Interviewer: The target is an AMP-binding enzyme C-terminal domain-containing protein from Nostocales, with this sequence: MCNDLFRESECTEYCDTRRRIVARDSKNKQEYRLNNSTEQEICKIRVDGCLIIDKEGKKCDYLILSCQDKLAFFVELKGSDLKEAIRQIDSSLDKLLPTMPDFKCYARVVLNKNPTPDINSSIEIKLKKRLKQQNGDNSRELIKYKSKVLEESI

The starting design is a 67-residue minibinder: MTEEEKLRLFIKENNKYLIRQMYKLHDKFKKENKEMSVSDKDYARKFSSKFSKFVQKKFEKWKKEQQ

In silico complex, binder last:
């Protein structure tokens, strides 16, 4: 059910088996890259301004879904404010997670600048706890961030 | 067409409506279940069940309208 709703949405840029999924901020050149080594179907979905229209609410940029493995990557491309990016992802979870009860969810932030060294904020700890509870484990890093390019494989 | 193919067509043709109804139903469900946290796994399972039933009901109506 949930897969078909997003798969068929106009907000979905593509759902296919391409080997590389890229979410890029065209202005600042930050990129999230997901290598689809298993060649499973992956959906790239625009959240901000499309899937979540709420002008007042916080929302992340993209949602990248593996329906086969039940993985959801919540992606935010940000200048330097990691805490705000985390708030945007947490708010997106509030709106979208009720339709994805069986998914393992992950937060991914790509910054334009290196984050400040002291990042174990209460909001980061809270989100990590939330994601661990949702996923049942933390074998894959629950929150990951990097400047310029963040790349991982599935 | 299989039932699965019909359901996908229904979801495609009514996508914006179903997403809007998802948000409306979630707002109502949240008010009716204030004691549960949105982050609780039981919360999401209960809501997903209610939303799935709503979608199925609309799909059955849509199928009758296609005949």
């Amino acid at each position: 059910m949930c897969n078909d709703l997003f798969r068929e949405s106009e907000c979905t840029e593509y759902c296919d088996t391409r080997r590389r999924i890229v979410a890029r901020d065209s202005k600042n050149k930050q990129e999230y890259r997901l290598n689809n080594s298993t060649e499973q179907e992956i959906c790239k979905i625009r959240v901000d301004g499309c899937l979540i229209i709420d002008k007042e609410g916080k929302k992340c940029d993209y949602l990248i879904l593996s329906c086969q493995d039940k993985l959801a990557f919540f992606v935010e491309l940000k200048g330097s404010d990691l805490k705000e990016a985390i708030r945007q992802i947490d708010s997106s979870l509030d709106k979208l997670l009720p339709t994805m009860p069986d998914f393992k969810c992950y937060a991914r932030v790509v910054l334009n600048k290196n984050p400040t060294p002291d990042i174990n904020s209460s909001i980061e700890i809270k989100l990590k706890k939330r994601l661990k509870q949702q996923n049942g484990d933390n074998s894959r890093e629950l929150i990951k961030y990097k400047s310029k390019v963040l790349e991982e494989s599935i | 067409m299989t039932e699965e193919e019909k359901l996908r067509l229904f979801i495609k043709e009514n996508n914006k409506y179903l997403i809007r109804q998802m948000y409306k139903l979630h707002d109502k469900f949240k008010k009716e279940n204030k004691e549960m946290s949105v982050s609780d796994k039981d919360y999401a399972r209960k809501f997903s069940s209610k939303f799935s039933k709503f979608v199925q009901k609309k799909f059955e109506k849509w199928k009758k309208e296609q005949q």

Where does it sit?

Designer: Its two helices and their connecting loop lie across target Leu5, Pro98, Thr99 and Pro101. Helix 1 also meets the target's acidic Asp4, Glu8 and Glu10, while the loop reaches target Asp94 and Arg130. All structures and binding effects here are computed, not measured, and may be mistaken.

Interviewer: What happens with Ile19Val/Val55Ala in the binder?

Designer: Ile19 in helix 1 rests on target Leu5, and Val55 in helix 2 on target Met1. The pair is predicted to be very harmful, so the starting design remains the current lead. Both smaller side chains keep their partners but probably fill the space less well. Neither mutation can be blamed alone.

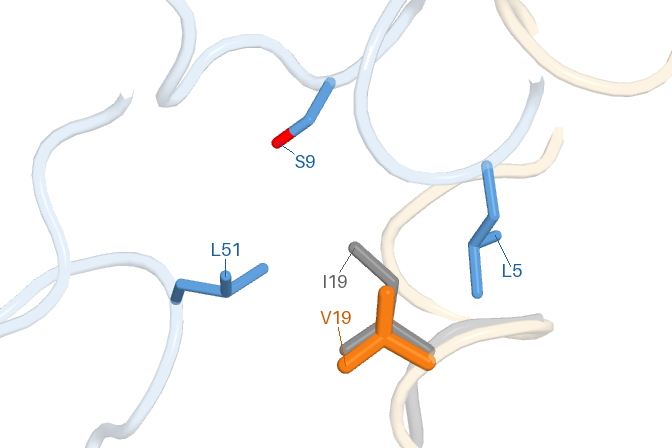
Binder Ile19Val, with the old side chain gray, the new one orange, and target Leu5, Ser9 and Leu51 blue. Each close-up shows one of several predicted models, with close polar atoms joined by dashes; only those that persist from model to model count as bonds in the text.

Interviewer: And Ser48Val?

Designer: Ser48, in helix 2, touches target Pro101. This mutation is expected to reduce affinity. Valine keeps that contact and adds target Thr99, while binder Val38 gains target Pro98, so the contacts don't explain the loss.

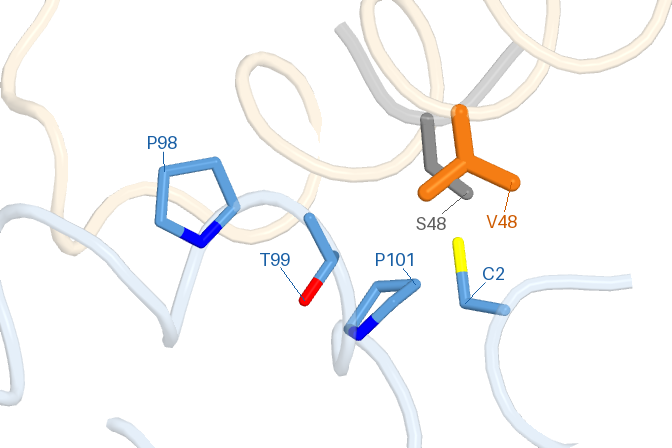
Ser48Val beside target Pro98, Thr99 and Pro101.

Interviewer: What about Lys16Gln?

Designer: Lys16, in helix 1, lies against target Glu10 and forms a salt bridge with it. Replacing it is predicted to be harmful. Glutamine still touches the glutamate and makes a hydrogen bond, but a neutral amide is probably a poor substitute for a positive charge here.

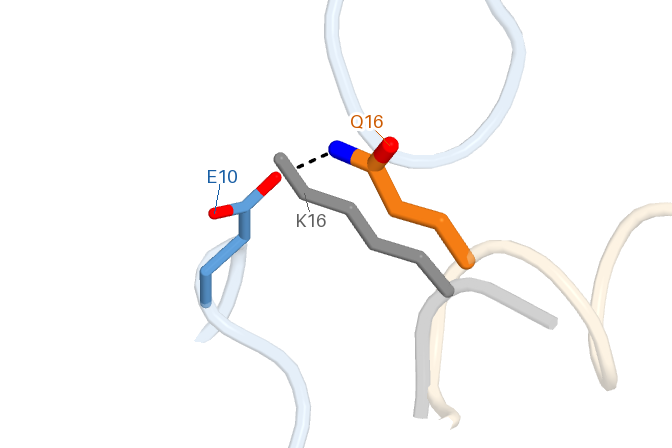
Lys16Gln with target Glu10.

Interviewer: How does Tyr23Phe/Ala44Val fare?

Designer: Tyr23 in helix 1 hydrogen-bonds to the backbone of target Leu51 and touches target Lys95. Ala44 in helix 2 sits on target Pro98 and Pro101. The variant is predicted to be harmless, but offers no gain and isn't kept. Phenylalanine loses the hydrogen bond and contacts target Ile52, Lys95 and Leu96, while valine adds target Leu97. Extra packing may offset the missing bond.

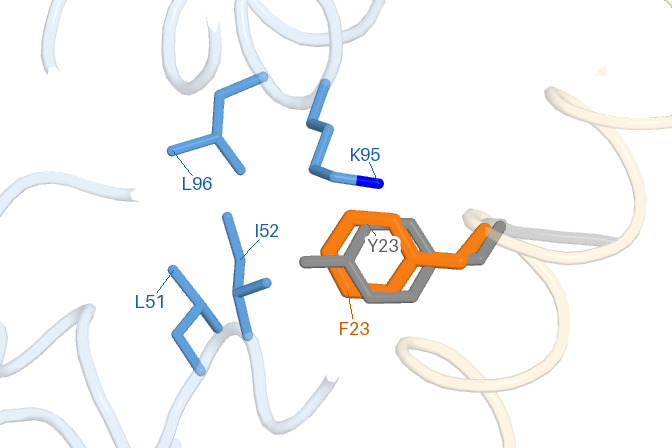
Tyr23Phe among target Leu51, Ile52, Lys95 and Leu96.

Interviewer: What does Ile11Arg do?

Designer: Ile11, in helix 1, nestles against target Asp4, Leu5 and Glu8. Arginine is expected to reduce affinity. It forms a salt bridge with Asp4 but lets go of the other two, although binder Leu18 now reaches Leu5. The new charge pair apparently doesn't repay the lost packing.

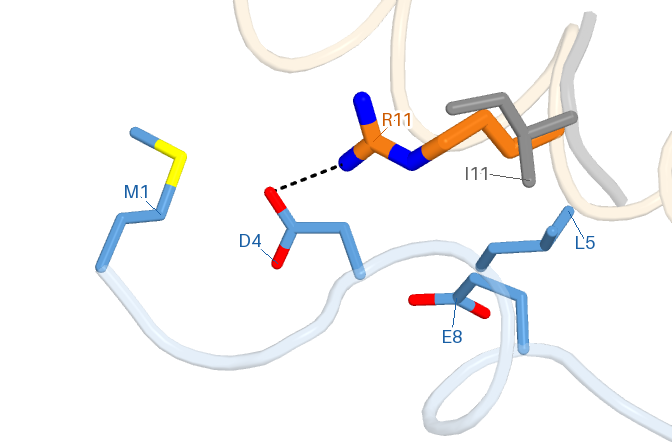
Ile11Arg near target Asp4, Leu5 and Glu8.

Interviewer: And Phe47Ile/Val55Ile?

Designer: Both are in helix 2, with Phe47 covering target Pro98 and Thr99, and Val55 touching target Met1. Together the mutations are predicted to be severely harmful. The binder can't be placed reliably, so there are no new contacts to interpret. Losing the broad aromatic ring is a plausible cause, but no variant isolates it.

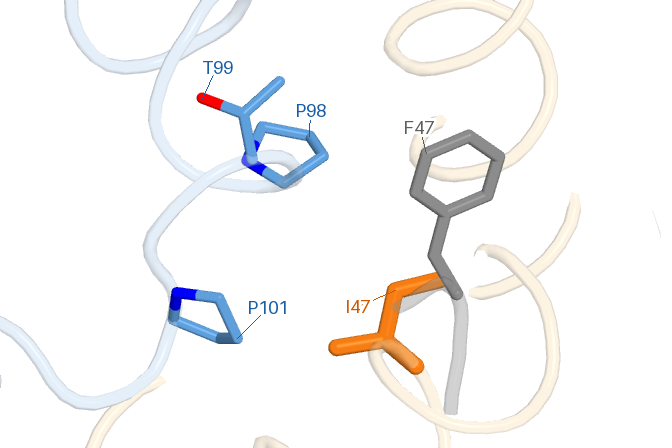
Phe47Ile with target Pro98, Thr99 and Pro101.

Interviewer: What about Ala44Lys?

Designer: The alanine touches target Pro98 and Pro101. Lysine is expected to leave affinity about the same, and the current lead stands. It trades the prolines for contact with target Leu97 and a hydrogen bond to target Gln134, which may be a roughly even exchange.

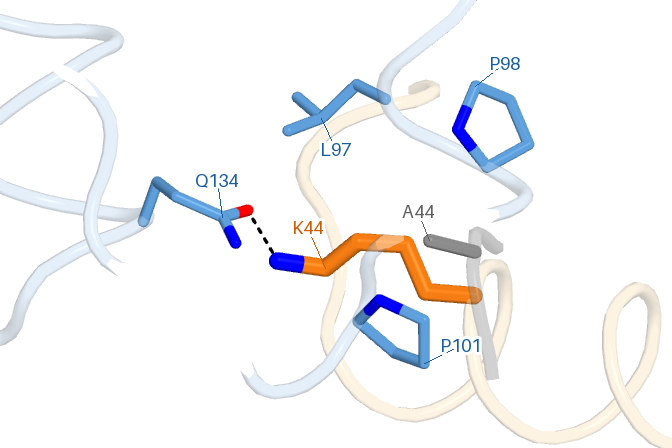
Ala44Lys beside target Leu97, Pro98, Pro101 and Gln134.

Interviewer: How does Ser39Lys/Ser49Lys compare?

Designer: Ser39, in the loop, touches target Arg130, while Ser49 in helix 2 has no consistent partner on the target. The pair is predicted to be helpful and becomes the current lead. Lys39 forms salt bridges with target Asp90 and Asp94, despite staying against the similarly charged Arg130. Lys49 finds no steady contact, and binder Ile11 slips off target Leu5. The bridges are a plausible source of the gain, though the two mutations aren't separated here.

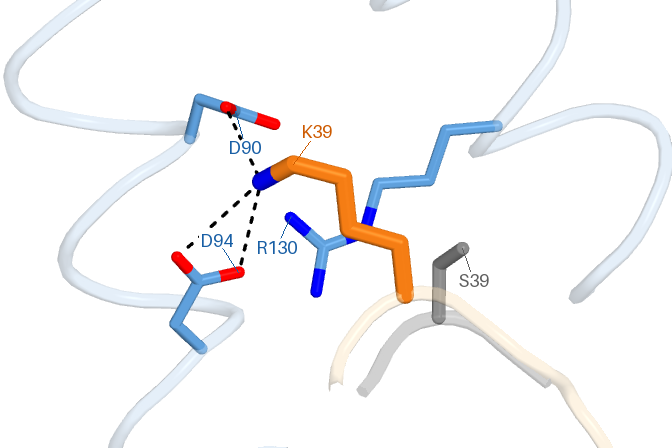
Ser39Lys with target Asp90, Asp94 and Arg130.

Interviewer: On that background, what does Lys12Arg do?

Designer: Lys12, in helix 1, leans on target Glu8. The swap is predicted to be harmless, with no advantage to carry forward. Arginine keeps the contact and adds a salt bridge to it, so perhaps either long, positive side chain serves equally well.

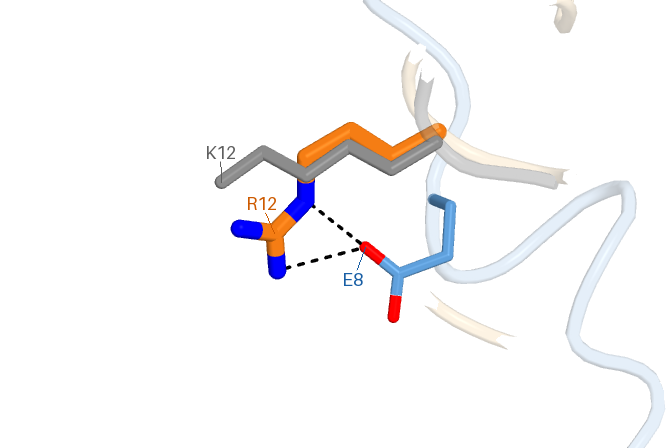
Lys12Arg next to target Glu8.

Interviewer: And Lys39Glu?

Designer: Lys39 bridges to target Asp90 and Asp94 and touches target Arg130. Reversing its charge is expected to reduce affinity. Glutamate still touches Arg130, but loses both bridges and brings a negative charge close to Asp90, which probably repels it. Binder Met22 also loses contact with target Leu5 and Phe6.

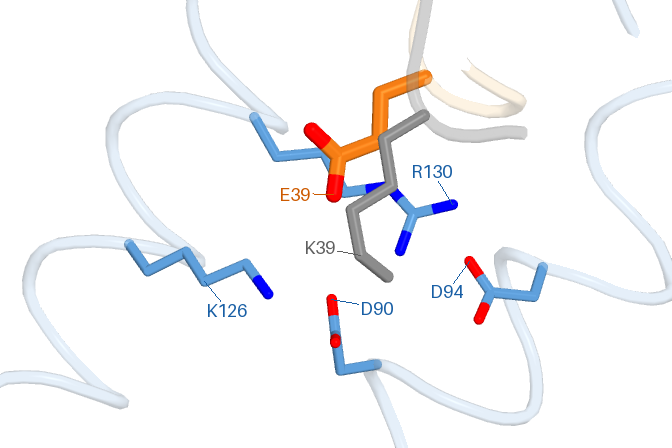
Lys39Glu among target Asp90, Asp94, Lys126 and Arg130.

Interviewer: What happens with Met22Val?

Designer: In the current lead, Met22 extends from helix 1 to target Leu5, Phe6 and Thr99. Valine is predicted to be very harmful. Only the Thr99 contact survives, suggesting that methionine's length and flexibility let it span two target helices where a short, branched residue cannot.

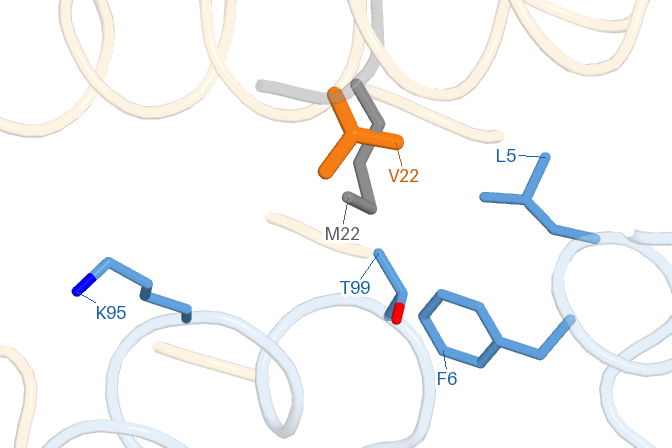
Met22Val with target Leu5, Phe6, Lys95 and Thr99.

Interviewer: How about Lys16Leu?

Designer: Lys16 supplies the salt bridge to target Glu10. This mutation is expected to reduce affinity sharply. Leucine touches the glutamate but can't pair with its charge, and binder Met22 again loses target Leu5 and Phe6. Taken with the glutamine variant, this suggests that the positive charge matters and a nonpolar replacement is especially unsuitable.

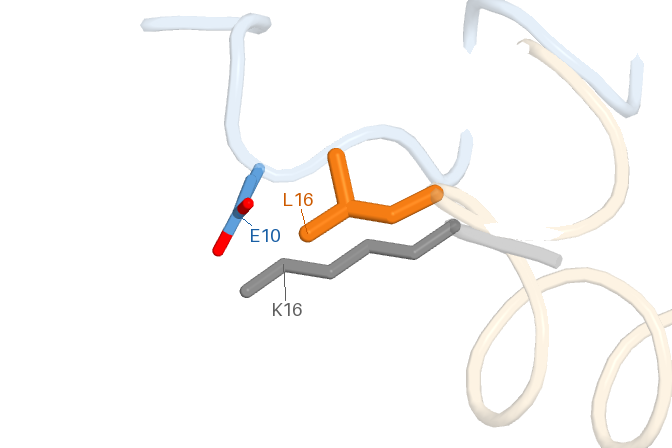
Lys16Leu beside target Glu10.

Interviewer: And Leu18Val?

Designer: Leu18, in helix 1, only grazes target Leu5. Shortening it is predicted to be harmful. Valine actually settles against Leu5, as does binder Ile11, and binder Arg8 gains packing with target Arg7 and Glu8. However, binder Met22 loses target Leu5 and Phe6, so the helix may be sitting in a less favorable position.

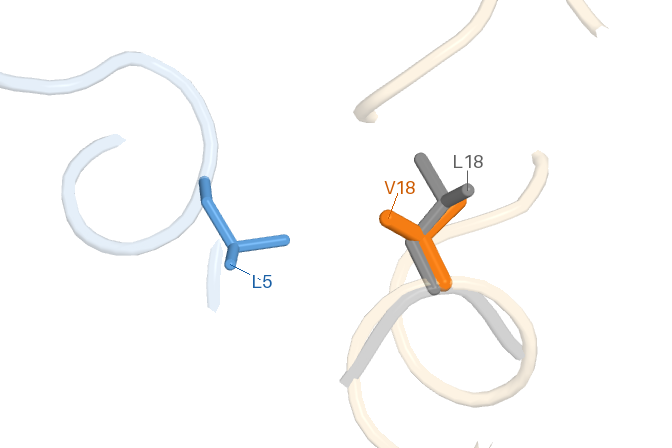
Leu18Val near target Leu5.

Interviewer: What does Arg8His/Lys12Glu do?

Designer: In helix 1 of the current lead, Arg8 just brushes target Asp4, and Lys12 rests on target Glu8. The combination is expected to reduce affinity greatly. His8 hydrogen-bonds to Asp4, but Glu12 puts a negative charge beside Glu8, and binder Met22 loses target Leu5 and Phe6. Making this face less positive probably suits the acidic patch poorly, though each mutation's share is unknown.

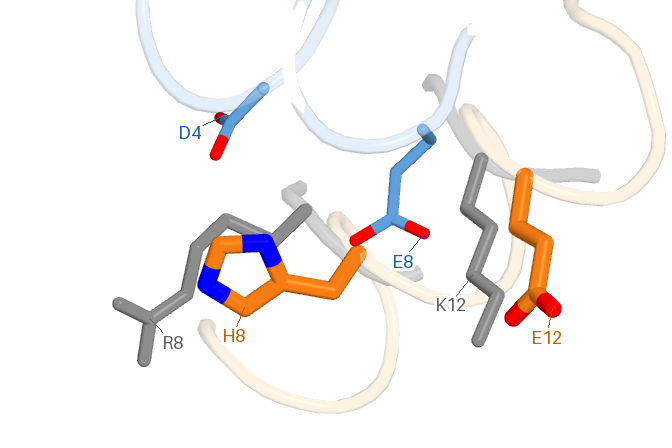
Arg8His/Lys12Glu with target Asp4 and Glu8.

Interviewer: What about Lys39Ala/Arg45Leu?

Designer: Lys39 pairs with target Asp90 and Asp94 and touches target Arg130, while Arg45 in helix 2 hardly reaches target Pro101. This variant is predicted to be harmful. Alanine retains only Arg130, and leucine sits against Pro101. Elsewhere, target Leu5 exchanges binder Met22 for Ile11. The missing salt bridges may outweigh any added packing, but either mutation could contribute.

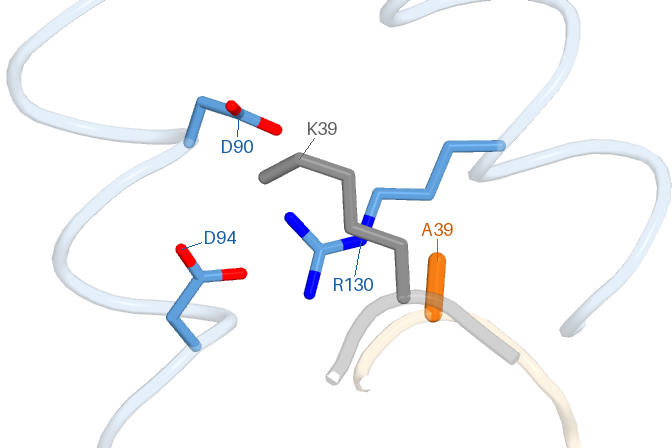
Lys39Ala beside target Asp90, Asp94 and Arg130.

Interviewer: How does Ala44Leu fare?

Designer: In the current lead, Ala44 touches only target Pro101. Leucine is expected to enhance affinity, and this variant becomes the current lead. It covers target Leu97, Pro98 and Pro101. Binder Lys41 also settles against target Gln134, and binder Arg45 gains a salt bridge to target Asp102, while binder Lys39 loses both of its bridges. Leucine probably fills this nonpolar patch more fully. Valine reached the same residues without a gain when paired with Tyr23Phe, so the closeness of the fit may matter.

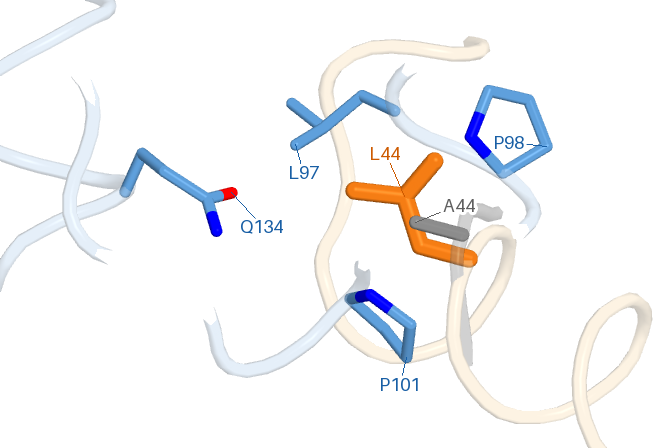
Ala44Leu with target Leu97, Pro98, Pro101 and Gln134.

Interviewer: From there, what happens with Lys12Asn?

Designer: Lys12 now makes only glancing contact with target Glu8. The mutation is predicted to be very harmful. Asparagine skims the same residue, so the local contacts don't explain a loss that large. Farther away, binder Met22 loses target Leu5, and binder Arg45 loses its bridge to target Asp102. Since arginine is tolerated at position 12, a positive charge there may help even without close contact.

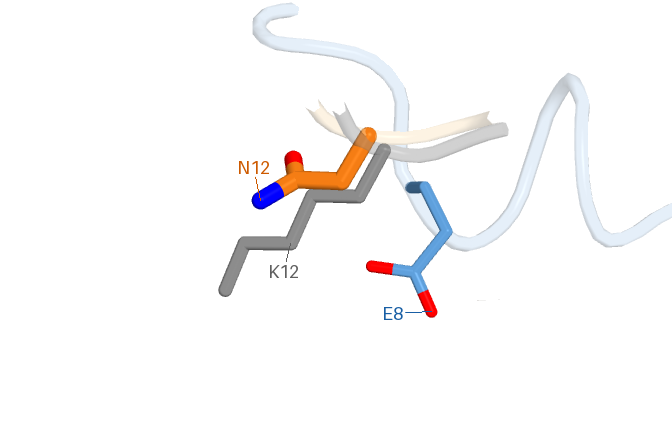
Lys12Asn near target Glu8.

Interviewer: And Leu18Tyr/Ile19Tyr?

Designer: Leu18 lies at the edge of target Leu5, and Ile19 sits against it. The pair is expected to reduce affinity severely and isn't kept. No dependable bound arrangement emerges. Two bulky rings may crowd this part of the interface, but that is an inference, and it can't single out either one.

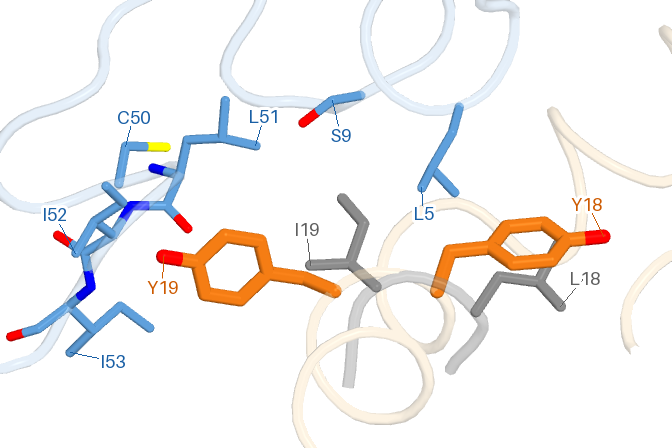
Leu18Tyr/Ile19Tyr laid onto the earlier design's pose, with target Leu5, Ser9, Cys50, Leu51, Ile52 and Ile53.

Interviewer: Which design comes out best overall?

Designer: The one carrying Ser39Lys/Ala44Leu/Ser49Lys: MTEEEKLRLFIKENNKYLIRQMYKLHDKFKKENKEMSVKDKDYLRKFSKKFSKFVQKKFEKWKKEQQ

Together, these mutations are expected to enhance affinity greatly over the start, and the interface is predicted with confidence.

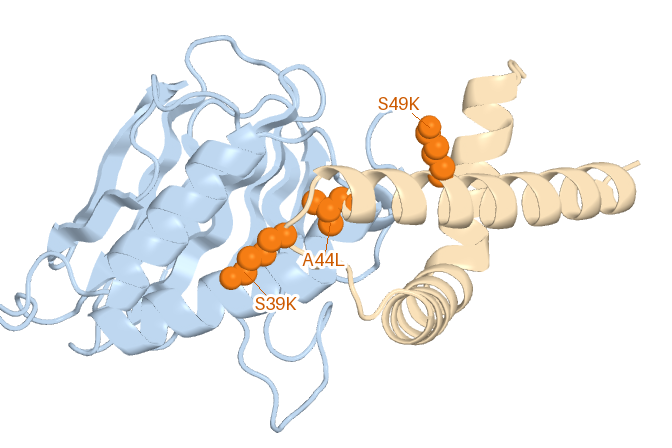
The whole final complex, with the target pale blue, the binder pale orange, and the Ser39Lys/Ala44Leu/Ser49Lys side chains as orange spheres.

Interviewer: So what does this target want from a binder?

Designer: The predictions favor a well-filled nonpolar center. Binder Ile19, Met22 and Phe51 gather around target Leu5, while binder Leu44 and Phe47 cover the patch formed by target Leu97, Pro98 and Pro101. Single mutations support long, flexible methionine at 22 and leucine at 44, along with keeping Ile11, Leu18 and the small Ser48. Support for Ile19 and Phe47 comes only from paired mutations. Binder Phe51 is never varied, and neither are Asn15 and Lys41, which hydrogen-bond to the target's backbone.

Around that center, they favor positive side chains facing the target's acids: lysine at binder position 16 for Glu10, and lysine or arginine at 12 near Glu8. Lysine also looks preferable at 39, although its salt bridges are absent from the final model.

They argue against shortening the central nonpolar residues, putting tyrosines at both 18 and 19, and removing or reversing those positive charges. An added contact alone is a poor guide, since several variants gain one and are still predicted to bind less well.